# Fitting a nanobody to a glutaredoxin-domain protein

How does a binder grip a surface that is mostly helical and rich in methionine? Such side chains offer hydrophobic contact, but they are flexible and give little guidance about orientation. The target here is a glutaredoxin domain-containing protein from Bacillales, and the binder is a nanobody.

Target sequence: MKVQMLTKDGCPKCTQLKMFLEMGLGDKYKEDIEVIHKAEKPEKYDELVALHSLQTAPVLICGDEVLMNTDPMKAEEFLRTRLGK

Starting nanobody: DVQLQESGGGSVQAGGSLTLSCTASGLTSNIDWAGWYRQAPGKERELIATIDDDGTAAYKDSVQGRFIITRDNTGDNTKSTVTLQMNRLKPEDTAVYYCNTINFSAKESTWGQGTRVTVSS

This is the structural model for those sequences.
């Protein structure tokens, strides 16, 4: 999986991003995204937060590139331009 | 059942304007998010404009400044309308335009049948 998505419970924007990726994009990128949920993978989550100096959730990460403003249009652009589909 | 009806498509010369409407009926709850997509011949469907439940709009760069998405947020839970005003149309805007609506808490999503826009030079 080429893209990492950081997410957590109690996060309305995390829910909105997940639903957009599923219903707005038809799971086009499902196999390209590794979901890193704070409760399930806390060490990996915290490592990425520290590595990229993250302030919020959700976040999309591709290599060294980070999208912190994950509104649907920006998320689609981030995924399309980096995954080529 | 929720139904989406797109309308307002048609043929127009370059530089012209069209207004597309997406009317959702049979709703059980308000629309949280709506998006306009388009699919040009031989191309994949692309997201071009979005609007959320507070009326905040976002646009793909290719339409930014020319297209305006708006919505009716008033309290008739059985019907809601999302509108795409398309100005300064170019031949490359030729496509079938689709509306998609999502209610996040209800996990409901609906797609329209599409409305064709043809922009001739």
């Amino acid at each position: 999986m080429k893209v990492q998505m950081l997410t957590k419970d109690g996060c309305p924007k995390c829910t909105q991003l997940k639903m957009f990726l599923e219903m707005g994009l038809g799971d086009k990128y499902k196999e390209d995204i590794e979901v890193i949920h704070k409760a399930e993978k806390p060490e990996k989550y915290d490592e990425l937060v520290a590595l990229h100096s993250l302030q919020t959730a959700p976040v999309l990460i591709c290599g060294d590139e980070v999208l912190m403003n994950t509104d649907p249009m920006k998320a689609e652009e981030f995924l399309r331009t980096r995954l080529g589909k | 059942d929720v139904q989406l009806q797109e309308s307002g498509g048609g043929s127009v010369q370059a530089g012209g304007s069209l207004t597309l409407s997406c009317t959702a009926s049979g709703l059980t709850s308000n629309i949280d998010w709506a998006g306009w997509y388009r699919q040009a011949p031989g191309k994949e469907r692309e997201l071009i404009a979005t609007i959320d439940d507070d009326g905040t709009a976002a646009y793909k760069d290719s339409v930014q400044g020319r297209f305006i998405i708006t919505r009716d947020n008033t309290g008739d839970n059985t019907k809601s309308t999302v509108t795409l005003q398309m100005n300064r149309l170019k031949p490359e805007d030729t496509a079938v335009y689709y509306c998609n609506t999502i209610n996040f808490s209800a996990k409901e999503s609906t797609w329209g049948q599409g409305t064709r826009v043809t922009v001739s030079s």

All structures and binding changes described here are computed, and none has been checked by measurement. Numbering is sequential along each chain and follows no antibody scheme.

At the start, the nanobody's CDR3 loop lies against target Gln16, Met19 and Met23, while CDR1, CDR2 and the framework cover target Phe20, Pro72 and Met73. Each step edits the incumbent, the best design so far.

## 1. What does proline do at position 100?

The edit is asparagine 100 to proline, in CDR3, where the asparagine only grazes target Met23 and Gly24. It is predicted to be very harmful. The nanobody can no longer be placed reliably on the target. Proline restricts the backbone and lacks an amide hydrogen, so it may distort the base of the loop.

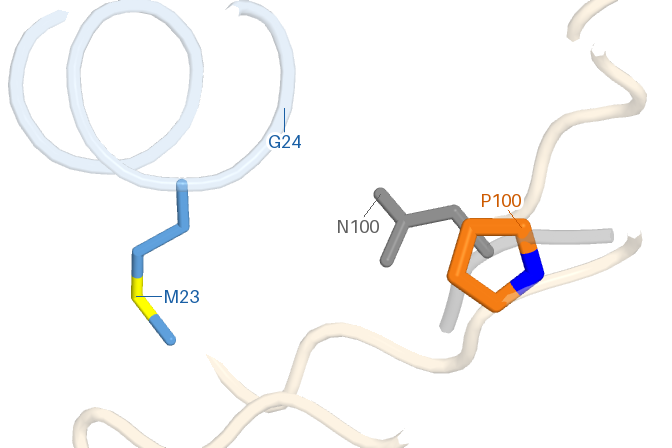
Asparagine 100 to proline near target Met23 and Gly24, with the old side chain gray, the new one orange and target residues blue. These views use one predicted model apiece and draw its polar contacts as dashes; the text counts only contacts that most of the models share.

## 2. How does CDR3 take serine, tyrosine and methionine together?

This step changes asparagine 100 to serine, isoleucine 102 to tyrosine and lysine 107 to methionine. Asn100 skims target Met23 and Gly24, Ile102 rests against Met23, and Lys107 against Met19. The combination is predicted to destabilize the complex severely. No dependable binding arrangement emerges, and no single edit can be blamed.

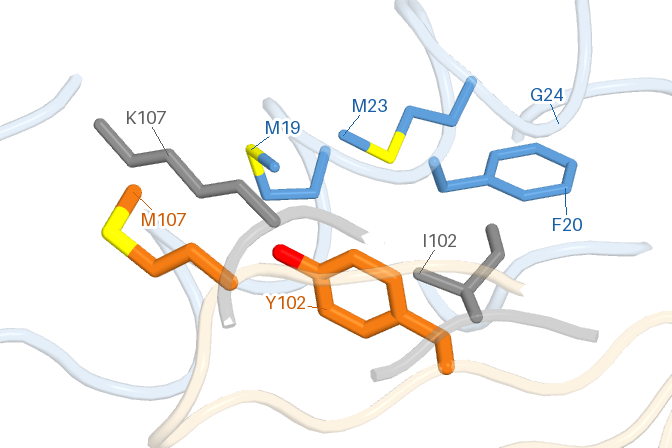
Isoleucine 102 to tyrosine and lysine 107 to methionine, with target Met19, Phe20, Met23 and Gly24.

## 3. Can threonine stand in at position 102?

Changing isoleucine 102 to threonine alters the residue lying against target Met23. The edit is predicted to be highly damaging, and the nanobody's position becomes uncertain. Threonine keeps the branch at the beta carbon but is smaller and polar, so branching alone seems insufficient.

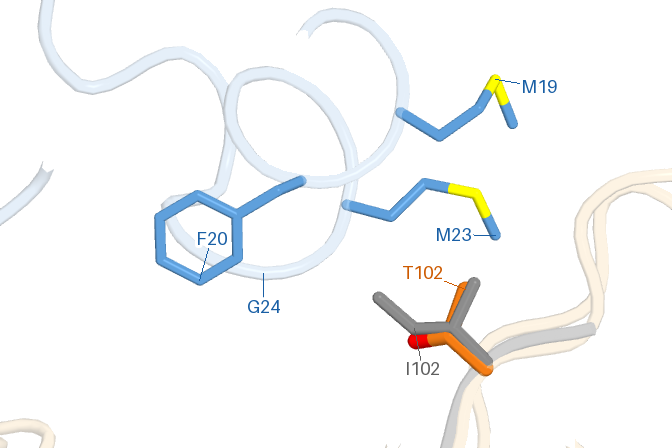
Isoleucine 102 to threonine, with target Met19, Phe20, Met23 and Gly24.

## 4. What about lysine there?

The same contact with target Met23 is at stake in isoleucine 102 to lysine. This is predicted to be very harmful, again leaving no trustworthy model of the complex. Lysine has a long hydrocarbon stem, but its charge is probably costly to bury among nonpolar side chains.

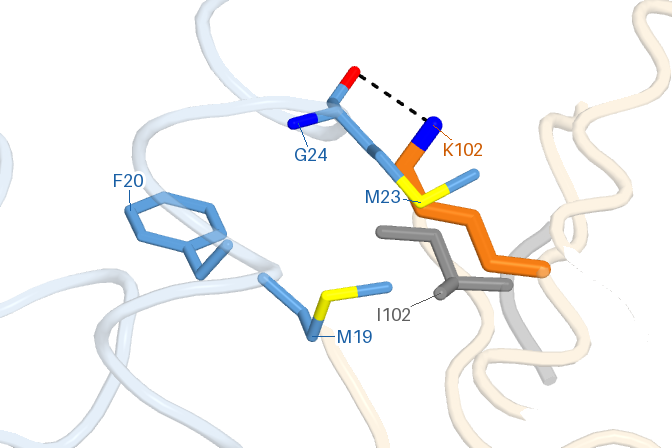
Isoleucine 102 to lysine, with target Met19, Phe20, Met23 and Gly24.

## 5. What follows from slightly larger side chains in CDR2 and CDR3?

The edits are alanine 58 to threonine, asparagine 103 to glutamine and phenylalanine 104 to tyrosine. Ala58, in CDR2, touches target Met73. In CDR3, Asn103 brushes Met19 and Phe104 lies against Gln16 and Met19.

Together they are predicted to be severely damaging. Gln103 and Tyr104 keep the old contacts, while Thr58 only skims target Asp71 and Met73. Looser contact there may contribute, but the edits cannot be separated.

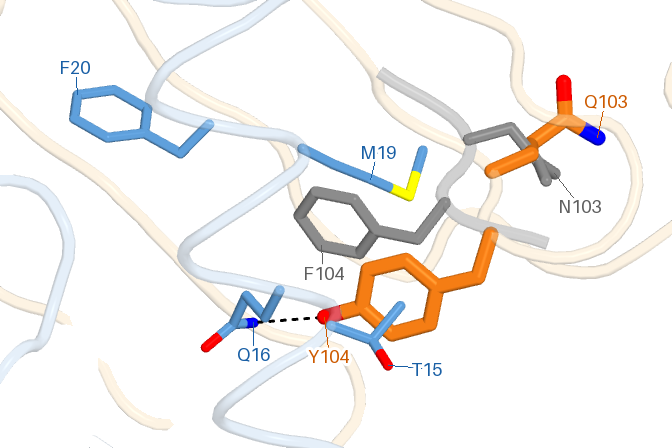
Phenylalanine 104 to tyrosine and asparagine 103 to glutamine, with target Thr15, Gln16, Met19 and Phe20.

## 6. Is leucine equivalent to isoleucine?

The edit isoleucine 102 to leucine moves the branch of the side chain touching target Met23. It is predicted to be harmful, though less so than threonine or lysine. Leu102 reaches Met19 as well as Met23, so the contacts do not explain the loss. The position may need isoleucine's shape as well as its hydrophobicity.

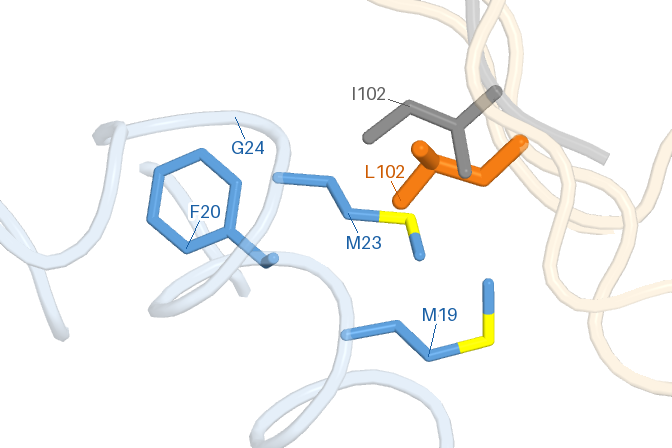
Isoleucine 102 to leucine, with target Met19, Phe20, Met23 and Gly24.

## 7. How does that leucine behave with other edits?

Here isoleucine 102 to leucine joins tyrosine 59 to threonine and phenylalanine 104 to tyrosine. Tyr59, in CDR2, grazes target Met73, Ile102 meets Met23, and Phe104 meets Gln16 and Met19.

The set is predicted to destabilize the complex. Thr59 stays marginal, and Tyr104 adds a hydrogen bond to target Gln16, but Leu102 only brushes Met19, Phe20, Met23 and Gly24. The new bond may not repay the looser packing.

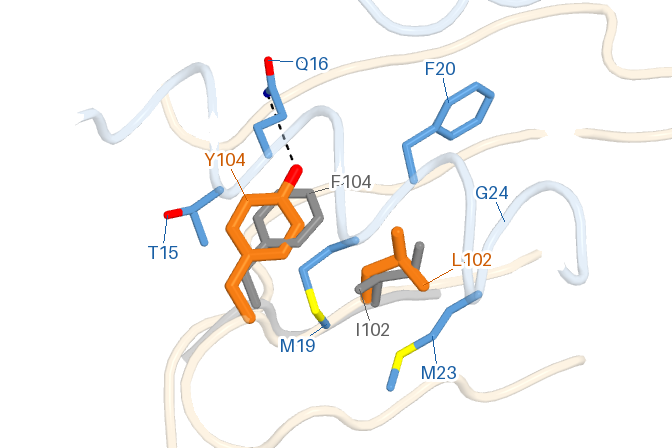
Phenylalanine 104 to tyrosine and isoleucine 102 to leucine, with target Thr15, Gln16, Met19, Phe20, Met23 and Gly24.

## 8. What happens when valine replaces the ring at 104?

The edit phenylalanine 104 to valine removes the ring lying against target Gln16 and Met19. It is predicted to be helpful, and this design becomes the incumbent.

Val104 nestles against target Pro12, Thr15 and Gln16. The nanobody's Ile102 shifts from Met23 toward Met19, its Trp33 gains Gln16, and its Tyr37 trades a hydrogen bond to the Gly24 backbone for packing there. A compact side chain probably lets the loop settle more snugly along the helix.

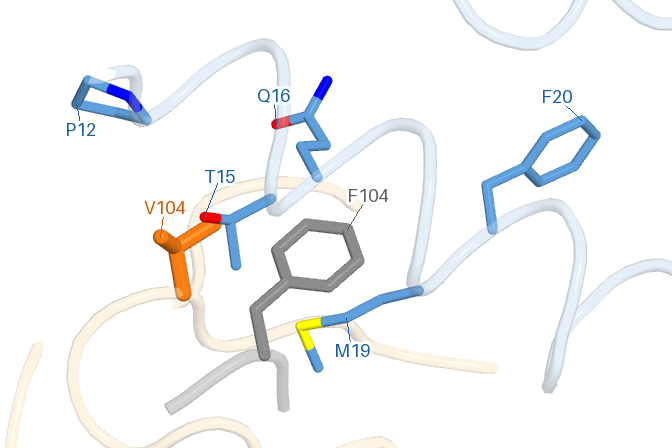
Phenylalanine 104 to valine, with target Pro12, Thr15, Gln16, Met19 and Phe20.

## 9. Can tryptophan move from CDR1 to CDR3?

This step combines aspartate 32 to tyrosine, tryptophan 33 to serine and isoleucine 102 to tryptophan. Asp32 skims target Gln16, Trp33 covers Gln16, Phe20 and Pro72, and Ile102 now sits against Met19 and Phe20.

The result is predicted to be highly damaging, with no reliable placement of the nanobody. Losing the broad ring at 33 and crowding 102 are both plausible causes.

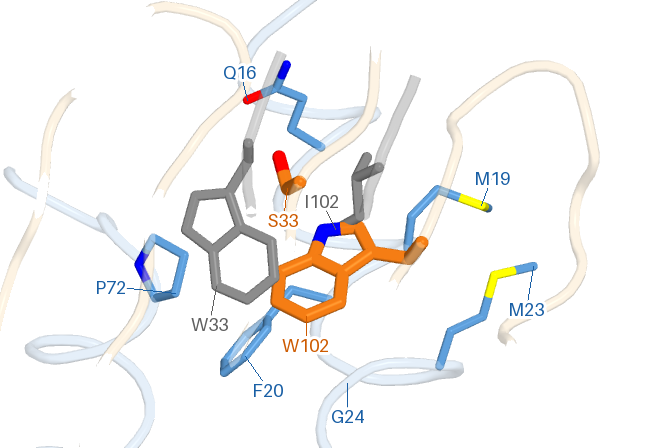
Isoleucine 102 to tryptophan and tryptophan 33 to serine, with target Gln16, Met19, Phe20, Met23, Gly24 and Pro72.

## 10. What does glycine do at 104?

With valine 104 to glycine, the side chain touching target Pro12, Thr15 and Gln16 disappears. This is predicted to destabilize the complex greatly. Gly104 merely grazes Met19, the nanobody's Trp33 loses Gln16, and Tyr37 reverts to hydrogen bonding with Gly24. Valine's benefit therefore seems to come from filling this patch, beyond simply removing the ring.

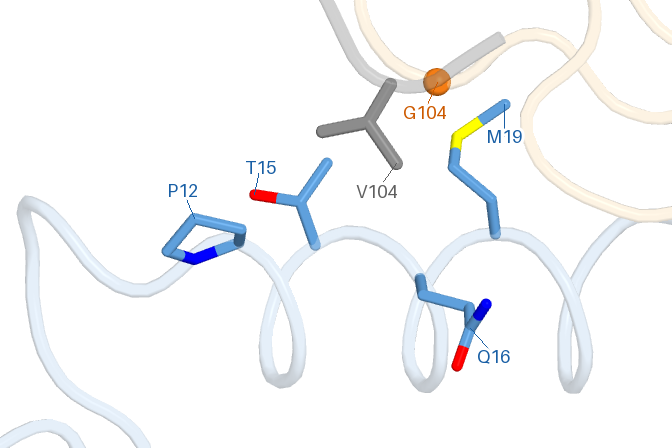
Valine 104 to glycine, with target Pro12, Thr15, Gln16 and Met19.

## 11. What if tryptophan and valine trade places?

The edits are tryptophan 33 to valine, valine 104 to tryptophan and lysine 107 to leucine. Trp33 covers target Gln16, Phe20 and Pro72, Val104 meets Pro12, Thr15 and Gln16, and Lys107 brushes Met19.

This combination is predicted to be very harmful. Val33 retains only Pro72, Trp104 lies against Gln16 and Met19 as phenylalanine did, and Leu107 touches Met19. Lost coverage of Phe20, Pro12 and Thr15 probably outweighs the gains.

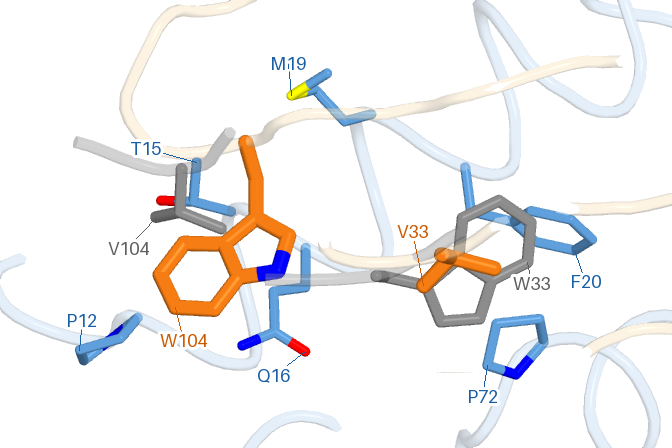
Valine 104 to tryptophan and tryptophan 33 to valine, with target Pro12, Thr15, Gln16, Met19, Phe20 and Pro72.

## 12. How does position 109 respond to a large ring?

In CDR3, serine 109 to tryptophan replaces a small residue resting against target Met23. The edit is predicted to be severely damaging. Trp109 spreads over Met19, Phe20, Met23 and Gly24, so lack of contact is not the explanation. Its bulk may disturb the fit of neighboring nanobody residues.

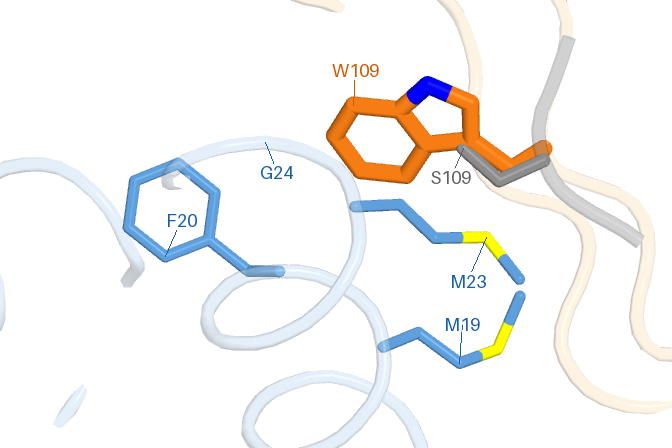
Serine 109 to tryptophan, with target Met19, Phe20, Met23 and Gly24.

## 13. And to a negative charge?

The edit serine 109 to aspartate acts on the same contact with target Met23. It is predicted to destabilize the complex sharply, and the binding arrangement becomes uncertain. A carboxylate beside methionine would probably shed water without finding a polar partner.

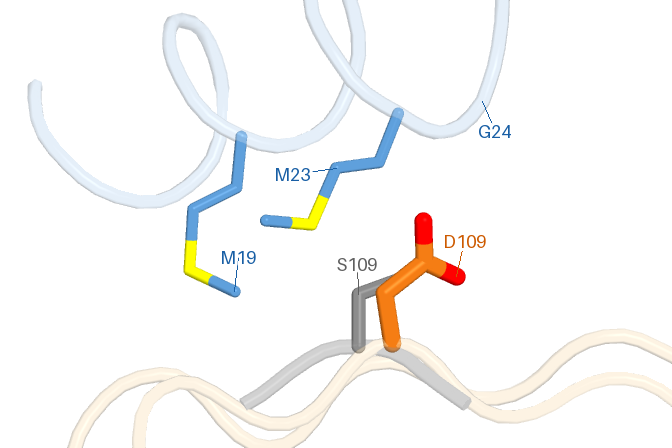
Serine 109 to aspartate, with target Met19, Met23 and Gly24.

## 14. What do arginine, leucine and alanine do together?

This step makes glycine 55 to arginine, asparagine 100 to leucine and serine 109 to alanine. Gly55, in CDR2, has no lasting target contact, Asn100 grazes Gly24, and Ser109 touches Met23. The trio is predicted to be advantageous, and all three edits enter the incumbent.

Arg55 also makes no stable contact, Leu100 skims Met23 and Gly24, and Ala109 keeps Met23. The nanobody's Tyr37 regains its hydrogen bond to Gly24, and its Lys60 forms a salt bridge with target Glu76. Less polar surroundings may suit Met23, though no edit can be credited alone.

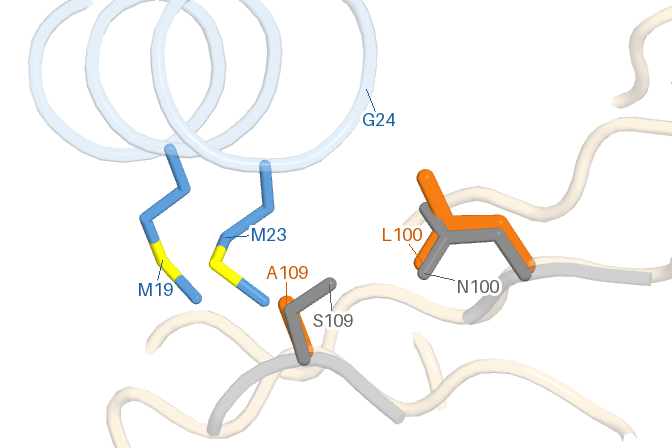
Serine 109 to alanine and asparagine 100 to leucine, with target Met19, Met23 and Gly24.

## 15. How does aspartate fare in CDR2?

The edit is threonine 50 to aspartate, where the threonine lies against target Met73. It is predicted to stabilize the complex and is carried forward. Asp50 keeps that packing and adds a hydrogen bond to the Met73 backbone. Met73 lies near the start of a helix, where an exposed backbone amide can plausibly give the carboxylate a partner.

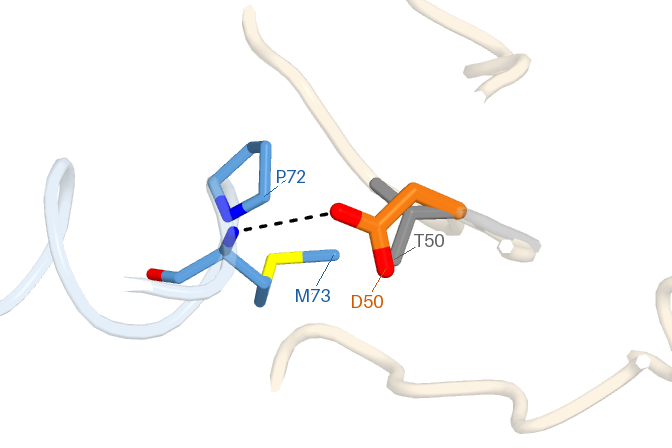
Threonine 50 to aspartate, with target Pro72 and Met73.

## 16. Does methionine suit the same position?

Changing aspartate 50 to methionine replaces the residue that both touches target Met73 and bonds to its backbone. This is predicted to be very harmful. Met50 lies against Asp71 and Met73, but the hydrogen bond is gone, and the extra packing apparently cannot replace it.

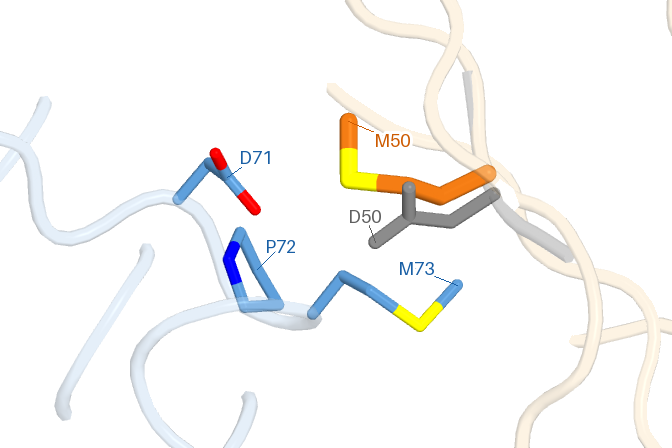
Aspartate 50 to methionine, with target Asp71, Pro72 and Met73.

## 17. What about serine at 50, with leucine and isoleucine exchanged?

The edits are aspartate 50 to serine, leucine 100 to isoleucine and isoleucine 102 to leucine. Asp50 bonds to target Met73, Leu100 skims Met23 and Gly24, and Ile102 meets Met19 and Phe20.

The set is predicted to be highly damaging. Ser50 only brushes Asp71 and Met73, while the CDR3 replacements keep the old contacts. Packing against Gly24 passes from the nanobody's Tyr37 to its Trp111. The lost hydrogen bond is a likely cause, although leucine at 102 was also unfavorable alone in step 6.

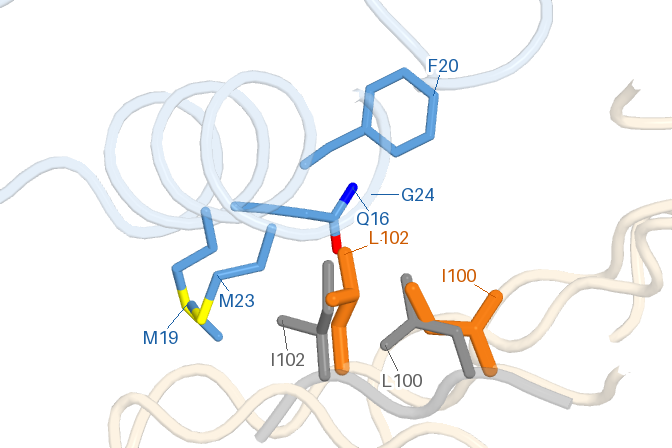
Isoleucine 102 to leucine and leucine 100 to isoleucine, with target Gln16, Met19, Phe20, Met23 and Gly24.

## The resulting design

The best design comes from step 15. It carries Asp50, Arg55, Leu100, Val104 and Ala109, and is predicted to bind far better than the start, with a confidently modelled interface.

Final nanobody: DVQLQESGGGSVQAGGSLTLSCTASGLTSNIDWAGWYRQAPGKERELIADIDDDRTAAYKDSVQGRFIITRDNTGDNTKSTVTLQMNRLKPEDTAVYYCLTINVSAKEATWGQGTRVTVSS

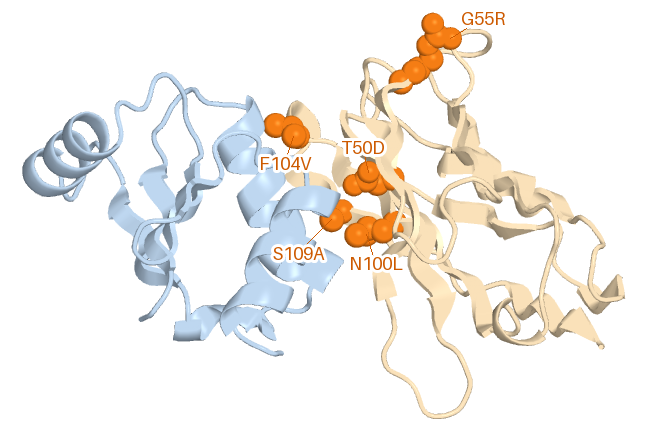
The whole final complex, with the target pale blue, the nanobody pale orange and side chains that differ from the start as orange spheres.

## What this target wants from a binder

The predictions favor closely fitted nonpolar side chains along the helix running from target Pro12 to Gly24. Valine at binder position 104 suits Pro12, Thr15 and Gln16, and isoleucine at 102 suits Met19 and Phe20. A small uncharged residue at 109 fits beside Met23. The binder's Trp33 covers Phe20 and Pro72, though it is never edited alone, and its Leu47 and Ala58 meet Met73.

Polar groups are favored where they have partners. The binder's Asp50 hydrogen bonds to the backbone of target Met73, Tyr37 to that of Gly24 and Trp111 to that of Met23, while its Glu44 pairs with target Lys28. Like charges remain close between binder Asp52 and target Asp71, and between binder Lys60 and target Arg80, with no step testing their cost.

The predictions argue against proline at 100, polar or charged residues or even leucine at 102, glycine or an aromatic ring at 104, bulk or negative charge at 109, and giving up the hydrogen bond at 50. Touching more of this target does not by itself improve predicted binding.